# Substitutions in a minibinder against a TlpA family reductase

The target is a TlpA family protein disulfide reductase from Sphingobacteriaceae.

Target sequence: MPNITFQNTNGQILNLSDQKGKVIFINFWATWCPPCIAEMPSVNELYEKLQHNKNIVFIMVDADHDFNKSVPFMNKHQFTLPLYEANSEIPENLLSGSIPITVIFDKKGQLVFHHEGAGDYSSAKFADYLLKLSR

Starting binder sequence: QERRFILRAVNGLFLDERTEAEAEWEFDDTTVPVRLVRDDEARTLWVYNGDPDAPPNSTAGFRLTLSPDGTSYRQSIFHPDTGETTYYDPRLID

Predicted starting complex, target first:
Amino acid sequence: MPNITFQNTNGQILNLSDQKGKVIFINFWATWCPPCIAEMPSVNELYEKLQHNKNIVFIMVDADHDFNKSVPFMNKHQFTLPLYEANSEIPENLLSGSIPITVIFDKKGQLVFHHEGAGDYSSAKFADYLLKLSR
Amino acid sequence: QERRFILRAVNGLFLDERTEAEAEWEFDDTTVPVRLVRDDEARTLWVYNGDPDAPPNSTAGFRLTLSPDGTSYRQSIFHPDTGETTYYDPRLID
């Protein structure tokens, strides 16, 4: 499990290593990034299906560190996604390329999914994949 | 509903031998300023936040793969449930 911290819009710190035992879904994005915007409805749909599962954590990371723009963006689109910014450096094996980047850690803290580029995460099959990981 | 993104150059995309340019990205009923960085070897156009008031610690960008003649790009969506990628029709760089 990498030693990364995130800060939410209320100033609360999330330490990634404290989330062991949970499936962790992380998405790196920015409000000016068109492919990030294009995938966000599918991520929100996935989140709505899974948000009550206490063994799955969603972390939407504003790579621009600009909540003055990303909070209104979430509100405008009625997205309820948990919004964060990085509070520590992000290892290059997670964020070294083109945003958007989506990564998933399993309950043991192993990196089991890493994708650079826009994706469609809204399928029932993908939601079942996360549920299986979270059992 | 398909989202379309249109990249519009400001005062010409790449004049002479310049590898950087200012542009605007039109999407979702808005226009945002971006900074473009051309990488000819990779046939890639990097797109960064162009807002002069953007926080200085942002280094994130996204890349467009250009057509062989450099005049267009394609948008795509990855489908993790099938492992396939959907490509949209090429978009001209205005």

Every structure and outcome described here is computed, and none rests on a binding measurement.

## F5L, V47R, S58A and F78W

The starting binder serves as the first template, the best design so far. Its Phe5 rests on target Pro34 and Ala38, Val47 grazes target Trp32, and Ser58 hydrogen-bonds to target Asp64. Binder Phe78 lies against target Phe113 and His115 and pairs its backbone with target Ala118 and Asp120.

The mutant should bind far less avidly than the template, according to the prediction. Trp78 keeps its predecessor's contacts, but the other substituted residues disengage, the binder shifts, and its Asp51 loses a salt bridge to target Lys69. Removing the Ser58 hydroxyl may help loosen that loop.

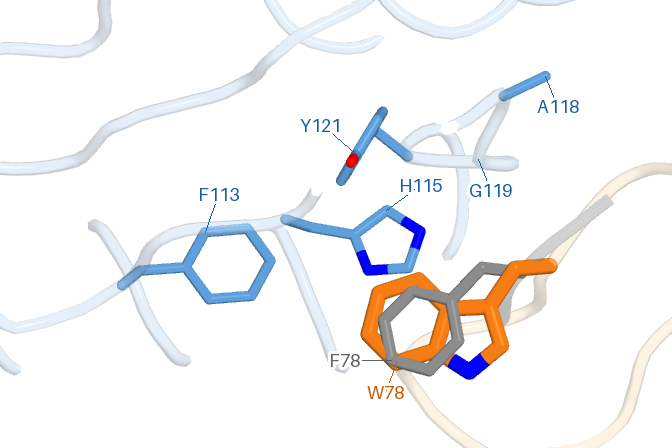
F78W beside target Phe113, His115 and Ala118, with the old side chain gray, the new one orange and target residues blue. These views use one predicted model apiece and draw its polar contacts as dashes; the description keeps to bonds found in a majority of the models.

## F5M, Y48D and I77F

Binder Phe5 meets target Pro34 and Ala38, Tyr48 skims target Trp32, and Ile77 covers target Ala118 to Asp120.

The computed call is worse. Phe77 additionally reaches target Ala38 and Glu39, but Met5 makes no lasting contact, and binder Asp51, Pro55 and Asn57 lose their partners. Replacing an aromatic strand residue with aspartate may unsettle the loop that follows.

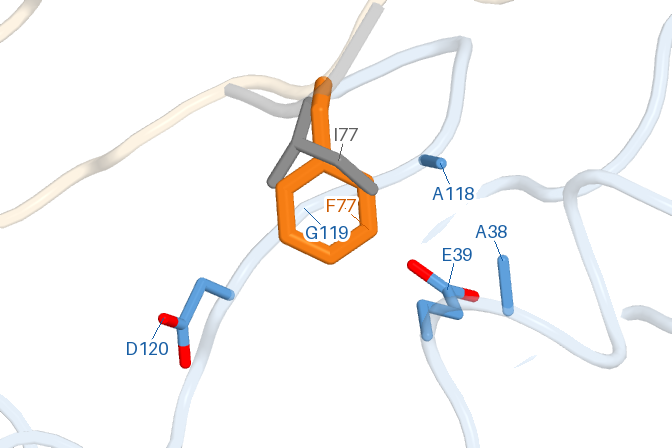
I77F with target Ala38, Glu39 and Ala118 to Asp120.

## D28F, I77Y and H79N

Binder Asp28 hydrogen-bonds to target His77, Ile77 lies along target Ala118 to Asp120, and His79 brushes target Asp120.

Once these substitutions are introduced, predicted binding becomes much weaker. No reliable bound arrangement emerges, so contacts cannot identify the cause.

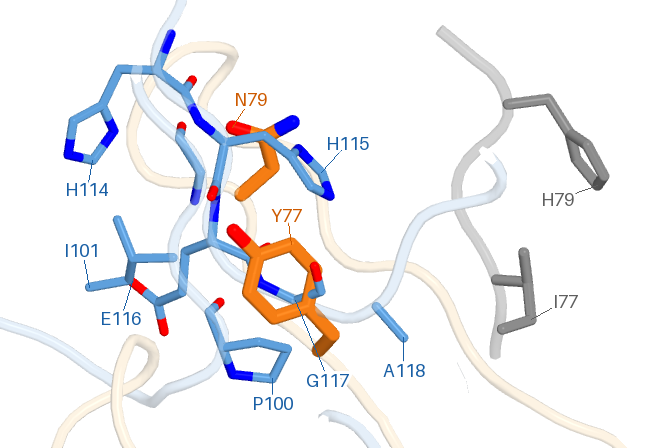
I77Y and H79N overlaid on the template's pose, near target Pro100 to Thr102 and His114 to Ala118.

## F5N, F27V, W46Y and R91E

Binder Phe5 and Phe27 together cover target Trp32, Pro34, Ile37 and Ala38. Binder Trp46 meets target Gly97 and Ser98, while Arg91 has no stable partner.

This variant shows sharply reduced binding in the model and cannot be placed with confidence. Removing two aromatic rings from one hydrophobic patch is a plausible cause.

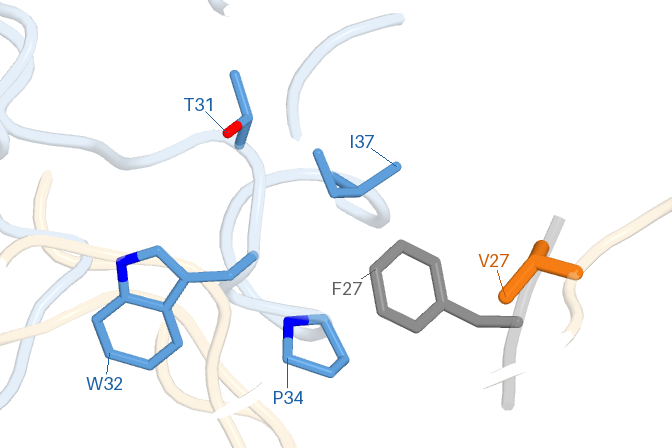
F27V overlaid on the template's pose, near target Trp32, Pro34 and Ile37.

## F5H, W25Y, H79R and P90L

Binder Phe5 and Trp25 share target Pro34, with Phe5 also reaching target Ala38. Binder His79 grazes target Asp120, and Pro90 makes no persistent contact.

The mutant is predicted to bind more avidly than the template and replaces it, carrying all four substitutions forward. Tyr25 retains target Pro34, His5 and Arg79 make only glancing contacts, and Leu90 remains unengaged. Binder Phe62 and Ile77 even lose some packing, so the contacts do not explain the gain.

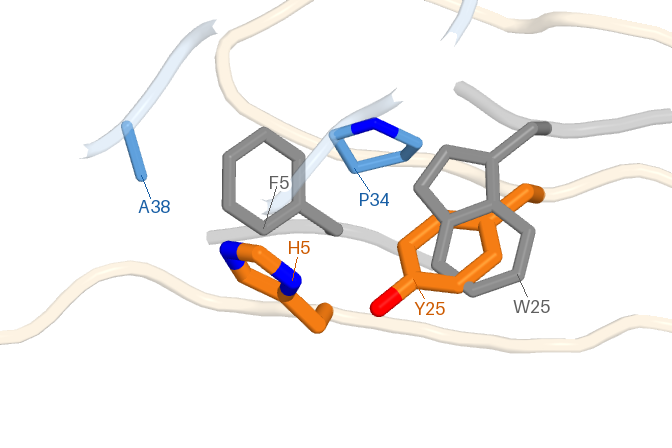
F5H and W25Y with target Pro34 and Ala38.

## F27V, V34Y, A60W and D81Y

Binder Phe27 now covers target Pro34 and Ile37, Val34 meets target Trp32, and Ala60 touches target Ile99. Binder Asp81 hydrogen-bonds with target Ser123 and Lys125.

The predicted verdict is far worse. Tyr34 bonds to the backbone of target Trp32, and Trp60 reaches target Ala63, Leu95 and Gly97. However, Val27 scarcely reaches target Ile37 and Tyr81 forfeits the hydrogen bonds, losses that may outweigh the new contacts.

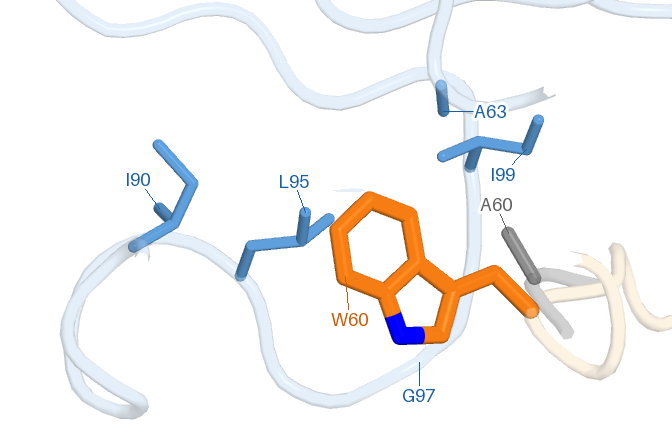
A60W with target Ala63, Leu95, Gly97 and Ile99.

## W46S, V47W, G61L and F62Y

Binder Trp46 rests on target Ser98, and Val47 skims target Trp32. Binder Gly61 forms backbone hydrogen bonds with target Gly97 and Ile99, while Phe62 sits against target Trp32, Pro34 and Pro35.

With these substitutions, the design is expected to become a much weaker binder. Its placement is uncertain, but larger residues at positions 61 and 62 may obstruct the close approach of the backbones.

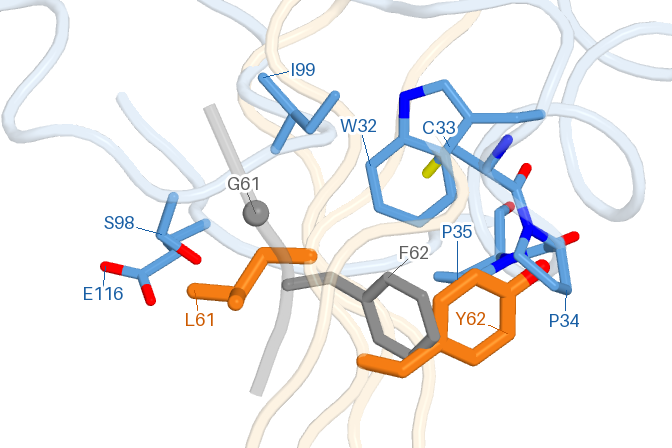
F62Y and G61L overlaid on the template's pose, near target Trp32 to Pro35, Ser98 and Ile99.

## V34L, G61A and F78M

Binder Val34 contacts target Trp32, Gly61 pairs with target Gly97 and Ile99, and Phe78 presses against target Phe113 and His115.

The variant shows reduced predicted binding. Met78 preserves the contacts of phenylalanine, but Leu34 only brushes target Trp32, and Ala61 loses the bond to target Gly97. Even a methyl group may disturb this backbone pairing.

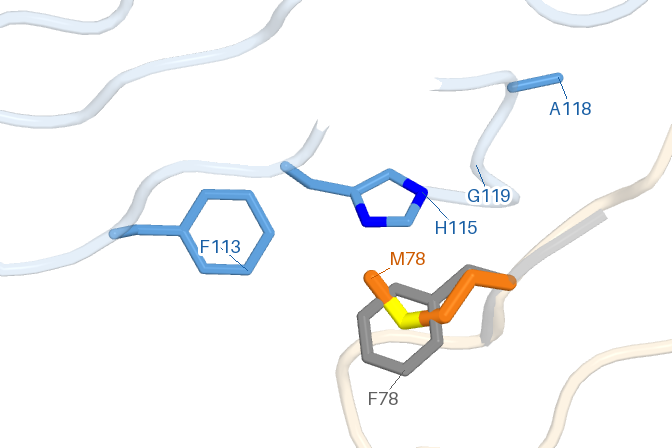
F78M with target Phe113, His115, Ala118 and Gly119.

## Y25W, F27A, G50P and R79H

Binder Tyr25 and Phe27 share target Pro34, and Phe27 also covers target Ile37. Binder Gly50 has no regular partner, and Arg79 grazes target Asp120.

The mutant is expected to bind far less avidly than the template. The restored Trp25 and His79 both touch the target, but Ala27 disengages and binder Gly61 loses its bond to target Gly97. The missing ring probably matters, although proline could also distort its loop.

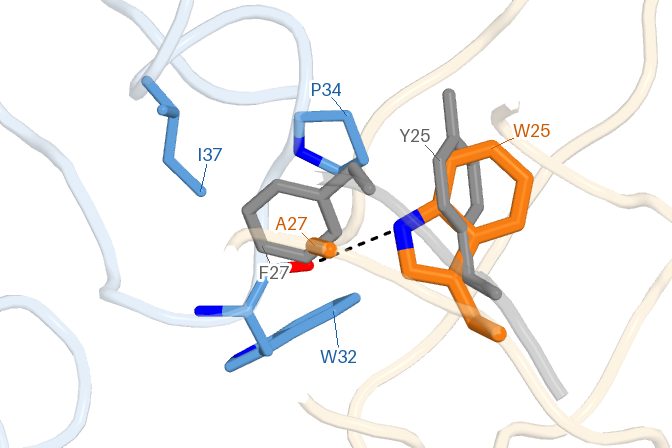
F27A and Y25W near target Trp32, Pro34 and Ile37, with the template overlaid on the new pose.

## Y48W, P55H and I77L

Binder Tyr48 lightly touches target Trp32, Pro55 rests on target Asp66, and Ile77 meets target Gly119.

The computed call is no appreciable difference, and the template is retained. Trp48 stays marginal, His55 hydrogen-bonds to the backbone of target His65, and Leu77 adds target Ala118. Aromatic and aliphatic character survive at positions 48 and 77 respectively, which may explain the tolerance.

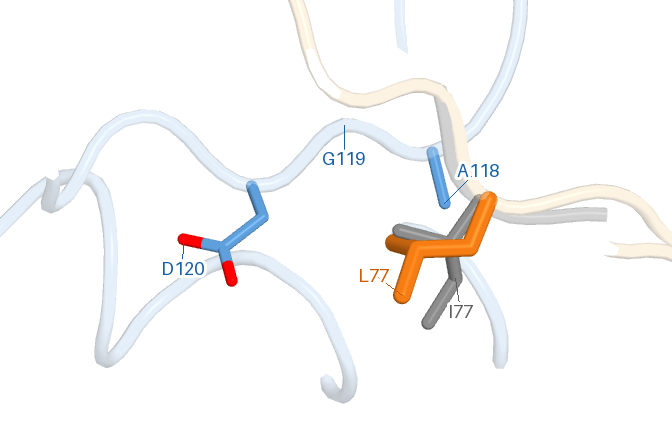
I77L with target Ala118, Gly119 and Asp120.

## H5M, Y48W and S76M

Binder His5, Tyr48 and Ser76 only graze target Pro34, Trp32 and Ala118, respectively.

Once substituted, the design becomes a far weaker binder in the prediction. Met5 disengages, while Trp48 and Met76 remain peripheral. These small contact changes do not account for so large a loss.

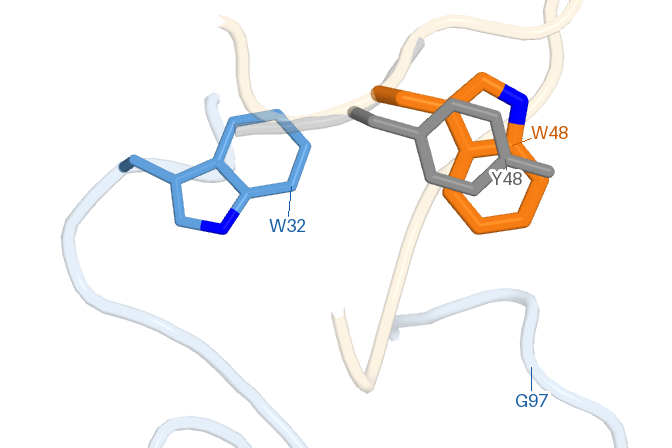
Y48W with target Trp32 and Gly97.

## N49L, P55D and G61L

Binder Asn49 lies against target Trp32 and hydrogen-bonds to target Asp64. Binder Pro55 meets target Asp66, and Gly61 pairs with target Gly97 and Ile99.

The variant shows greatly reduced computed binding, with no dependable pose. Leucine cannot supply the side-chain hydrogen bond at position 49 and may crowd position 61, while Asp55 could repel target Asp66.

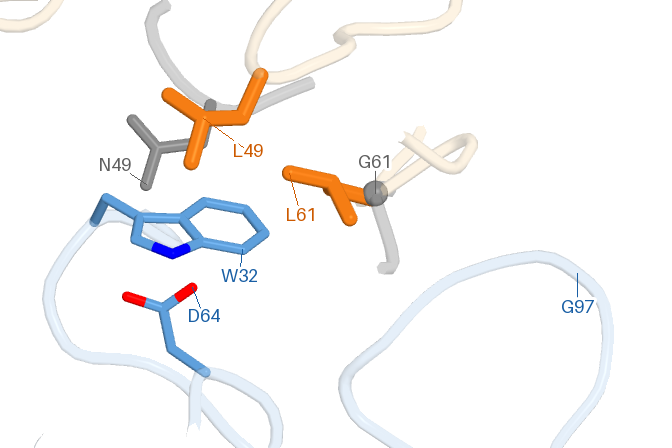
G61L and N49L with target Trp32, Asp64 and Gly97.

## Y25F, F27K, N49H and P80L

Binder Tyr25 and Phe27 cover target Pro34, and Asn49 engages target Trp32 and Asp64. Binder Pro80 nestles among target Phe113, Tyr121 and Phe126.

The mutant should, by prediction, bind much less avidly than the template. No trustworthy complex results, although a charge on the hydrophobic patch at position 27 and the loss of proline's compact ring are both plausible liabilities.

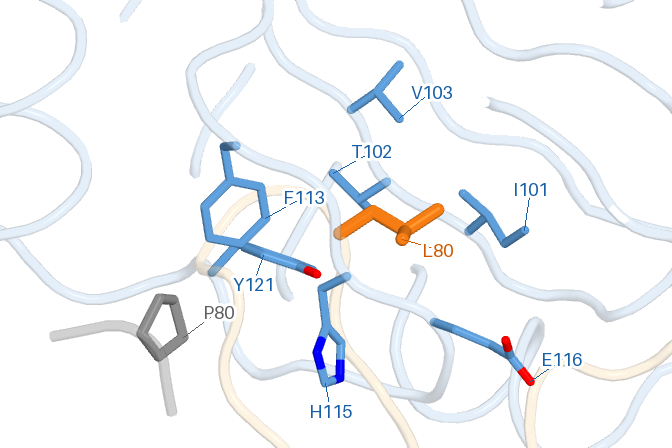
P80L overlaid on the template's pose, near target Ile101 to Val103, Phe113, His115 and Tyr121.

## N57E, G61D, R63Q and D81E

Binder Asn57 touches target His65, Gly61 pairs with target Gly97 and Ile99, Arg63 forms a salt bridge with target Glu116, and Asp81 bonds to target Ser123 and Lys125.

The modelled verdict is far worse. Glu57 disengages, Asp61 loses target Gly97, and Gln63 gives up the salt bridge. Glu81 keeps its hydrogen bond only to target Ser123. Added negative charge probably suits this carboxylate-bearing surface poorly.

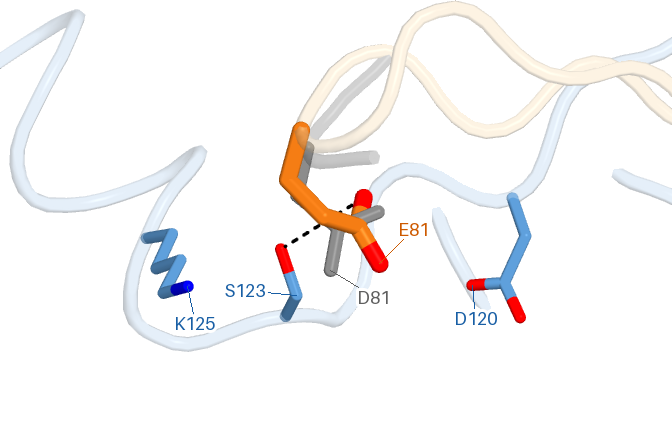
D81E with target Asp120, Ser123 and Lys125.

## Y25L, P55R and F78I

Binder Tyr25 meets target Pro34, Pro55 meets target Asp66, and Phe78 engages target Phe113, His115, Ala118 and Asp120.

With these changes, the design becomes a weaker predicted binder. Leu25 holds target Pro34 and Arg55 moves to target His65, but Ile78 loses both packing and backbone bonds. A side chain branched close to the backbone may fit this site poorly.

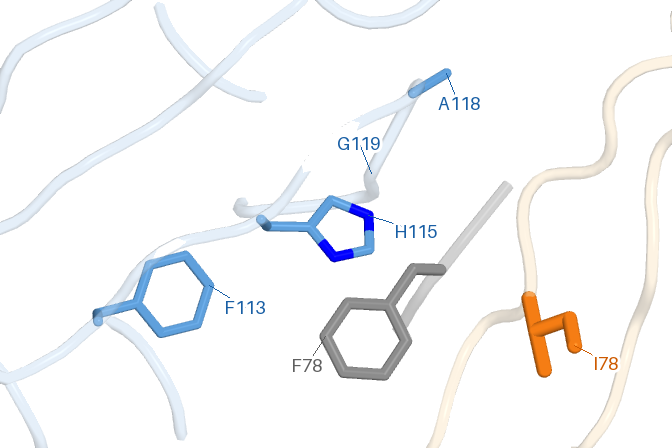
F78I with target Phe113, His115, Ala118 and Gly119.

## V10R, Q75H and R91E

Binder Val10 and Arg91 lack stable target contacts, and Gln75 just reaches target Pro35.

The variant shows improved predicted binding and becomes the template, with all three substitutions retained. None of the new residues touches the target consistently, so the contacts leave this gain unexplained.

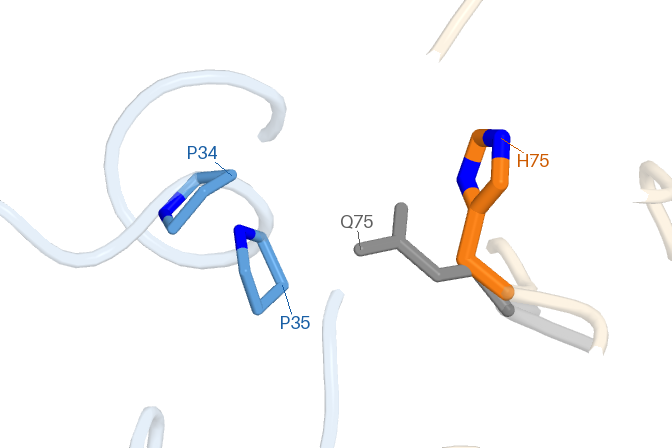
Q75H with target Pro34 and Pro35.

## G61V, R79K and P80I

Binder Gly61 pairs with target Gly97 and Ile99, Arg79 skims target Asp120, and Pro80 sits among target Phe113, Tyr121 and Phe126.

The mutant is expected to bind less avidly than the template. Lys79 remains marginal, Val61 loses the bond to target Gly97, and both Ile80 and binder Phe78 lose target Phe113. Branched side chains may disturb both closely fitted sites.

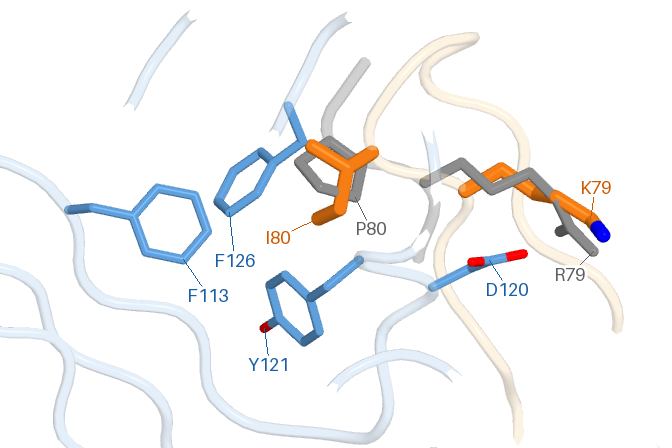
P80I and R79K with target Phe113, Asp120, Tyr121 and Phe126.

## Y25M, N57L and F78Q

Binder Tyr25 rests on target Pro34, Asn57 on target His65, and Phe78 on target Phe113 and His115.

The computed call is far worse. Met25 and Leu57 keep their partners, whereas Gln78 loses its packing and backbone bonds and merely grazes target Asp120. A polar amide is probably a poor replacement against the target's rings.

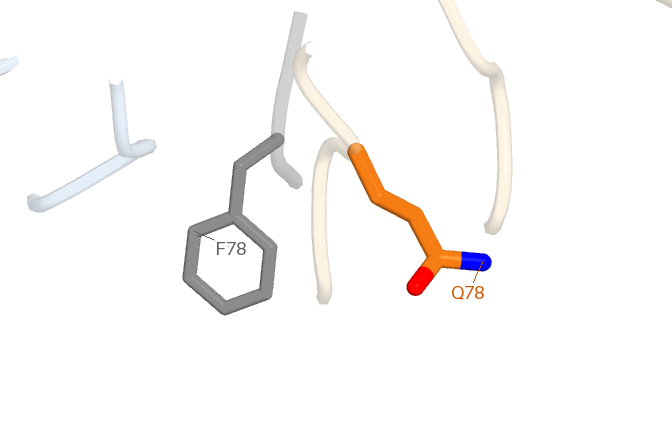
F78Q with the template overlaid on the new pose and no target residue near enough to draw.

## The resulting design and the target's preferences

The best design carries F5H, V10R, W25Y, Q75H, H79R, P90L and R91E. It is predicted to bind far better than the starting binder, through a confidently modelled interface.

Final sequence: QERRHILRARNGLFLDERTEAEAEYEFDDTTVPVRLVRDDEARTLWVYNGDPDAPPNSTAGFRLTLSPDGTSYRHSIFRPDTGETTYYDLELID

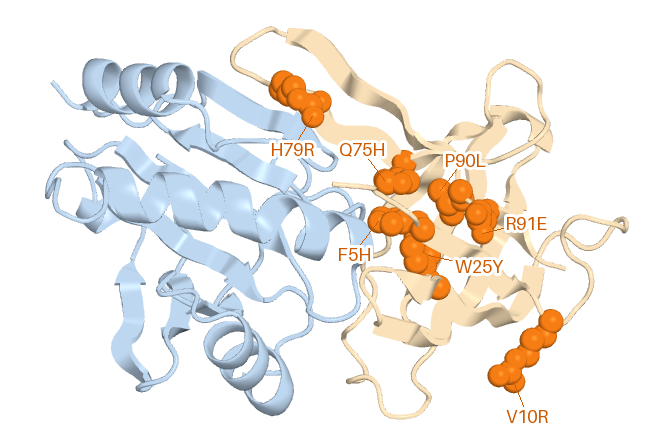
The final complex, with the target pale blue, the binder pale orange and side chains that differ from the start as orange spheres.

The predictions favor preserving the central contacts while varying the periphery, although every variant combines substitutions and individual preferences remain inferences. The hydrophobic patch of target Trp32, Pro34, Pro35 and Ile37 suits phenylalanine at binder positions 27 and 62, supported by binder Tyr25 and Val34. Position 61 favors glycine for backbone pairing with target Gly97 and Ile99. Binder Phe78 and Pro80 supply rings for the aromatic surface around target Phe113, beside an aliphatic residue at binder position 77.

Among polar contacts, the predictions favor binder Asn49 and Ser58 against target Asp64, Asp51 against target Lys69, Arg63 against target Glu116, and Asp81 against target Ser123 and Lys125. They disfavor adding a side chain at binder position 61, small or charged residues at 27, replacing the rings at 78 and 80, and trading established hydrogen bonds or salt bridges for extra bulk.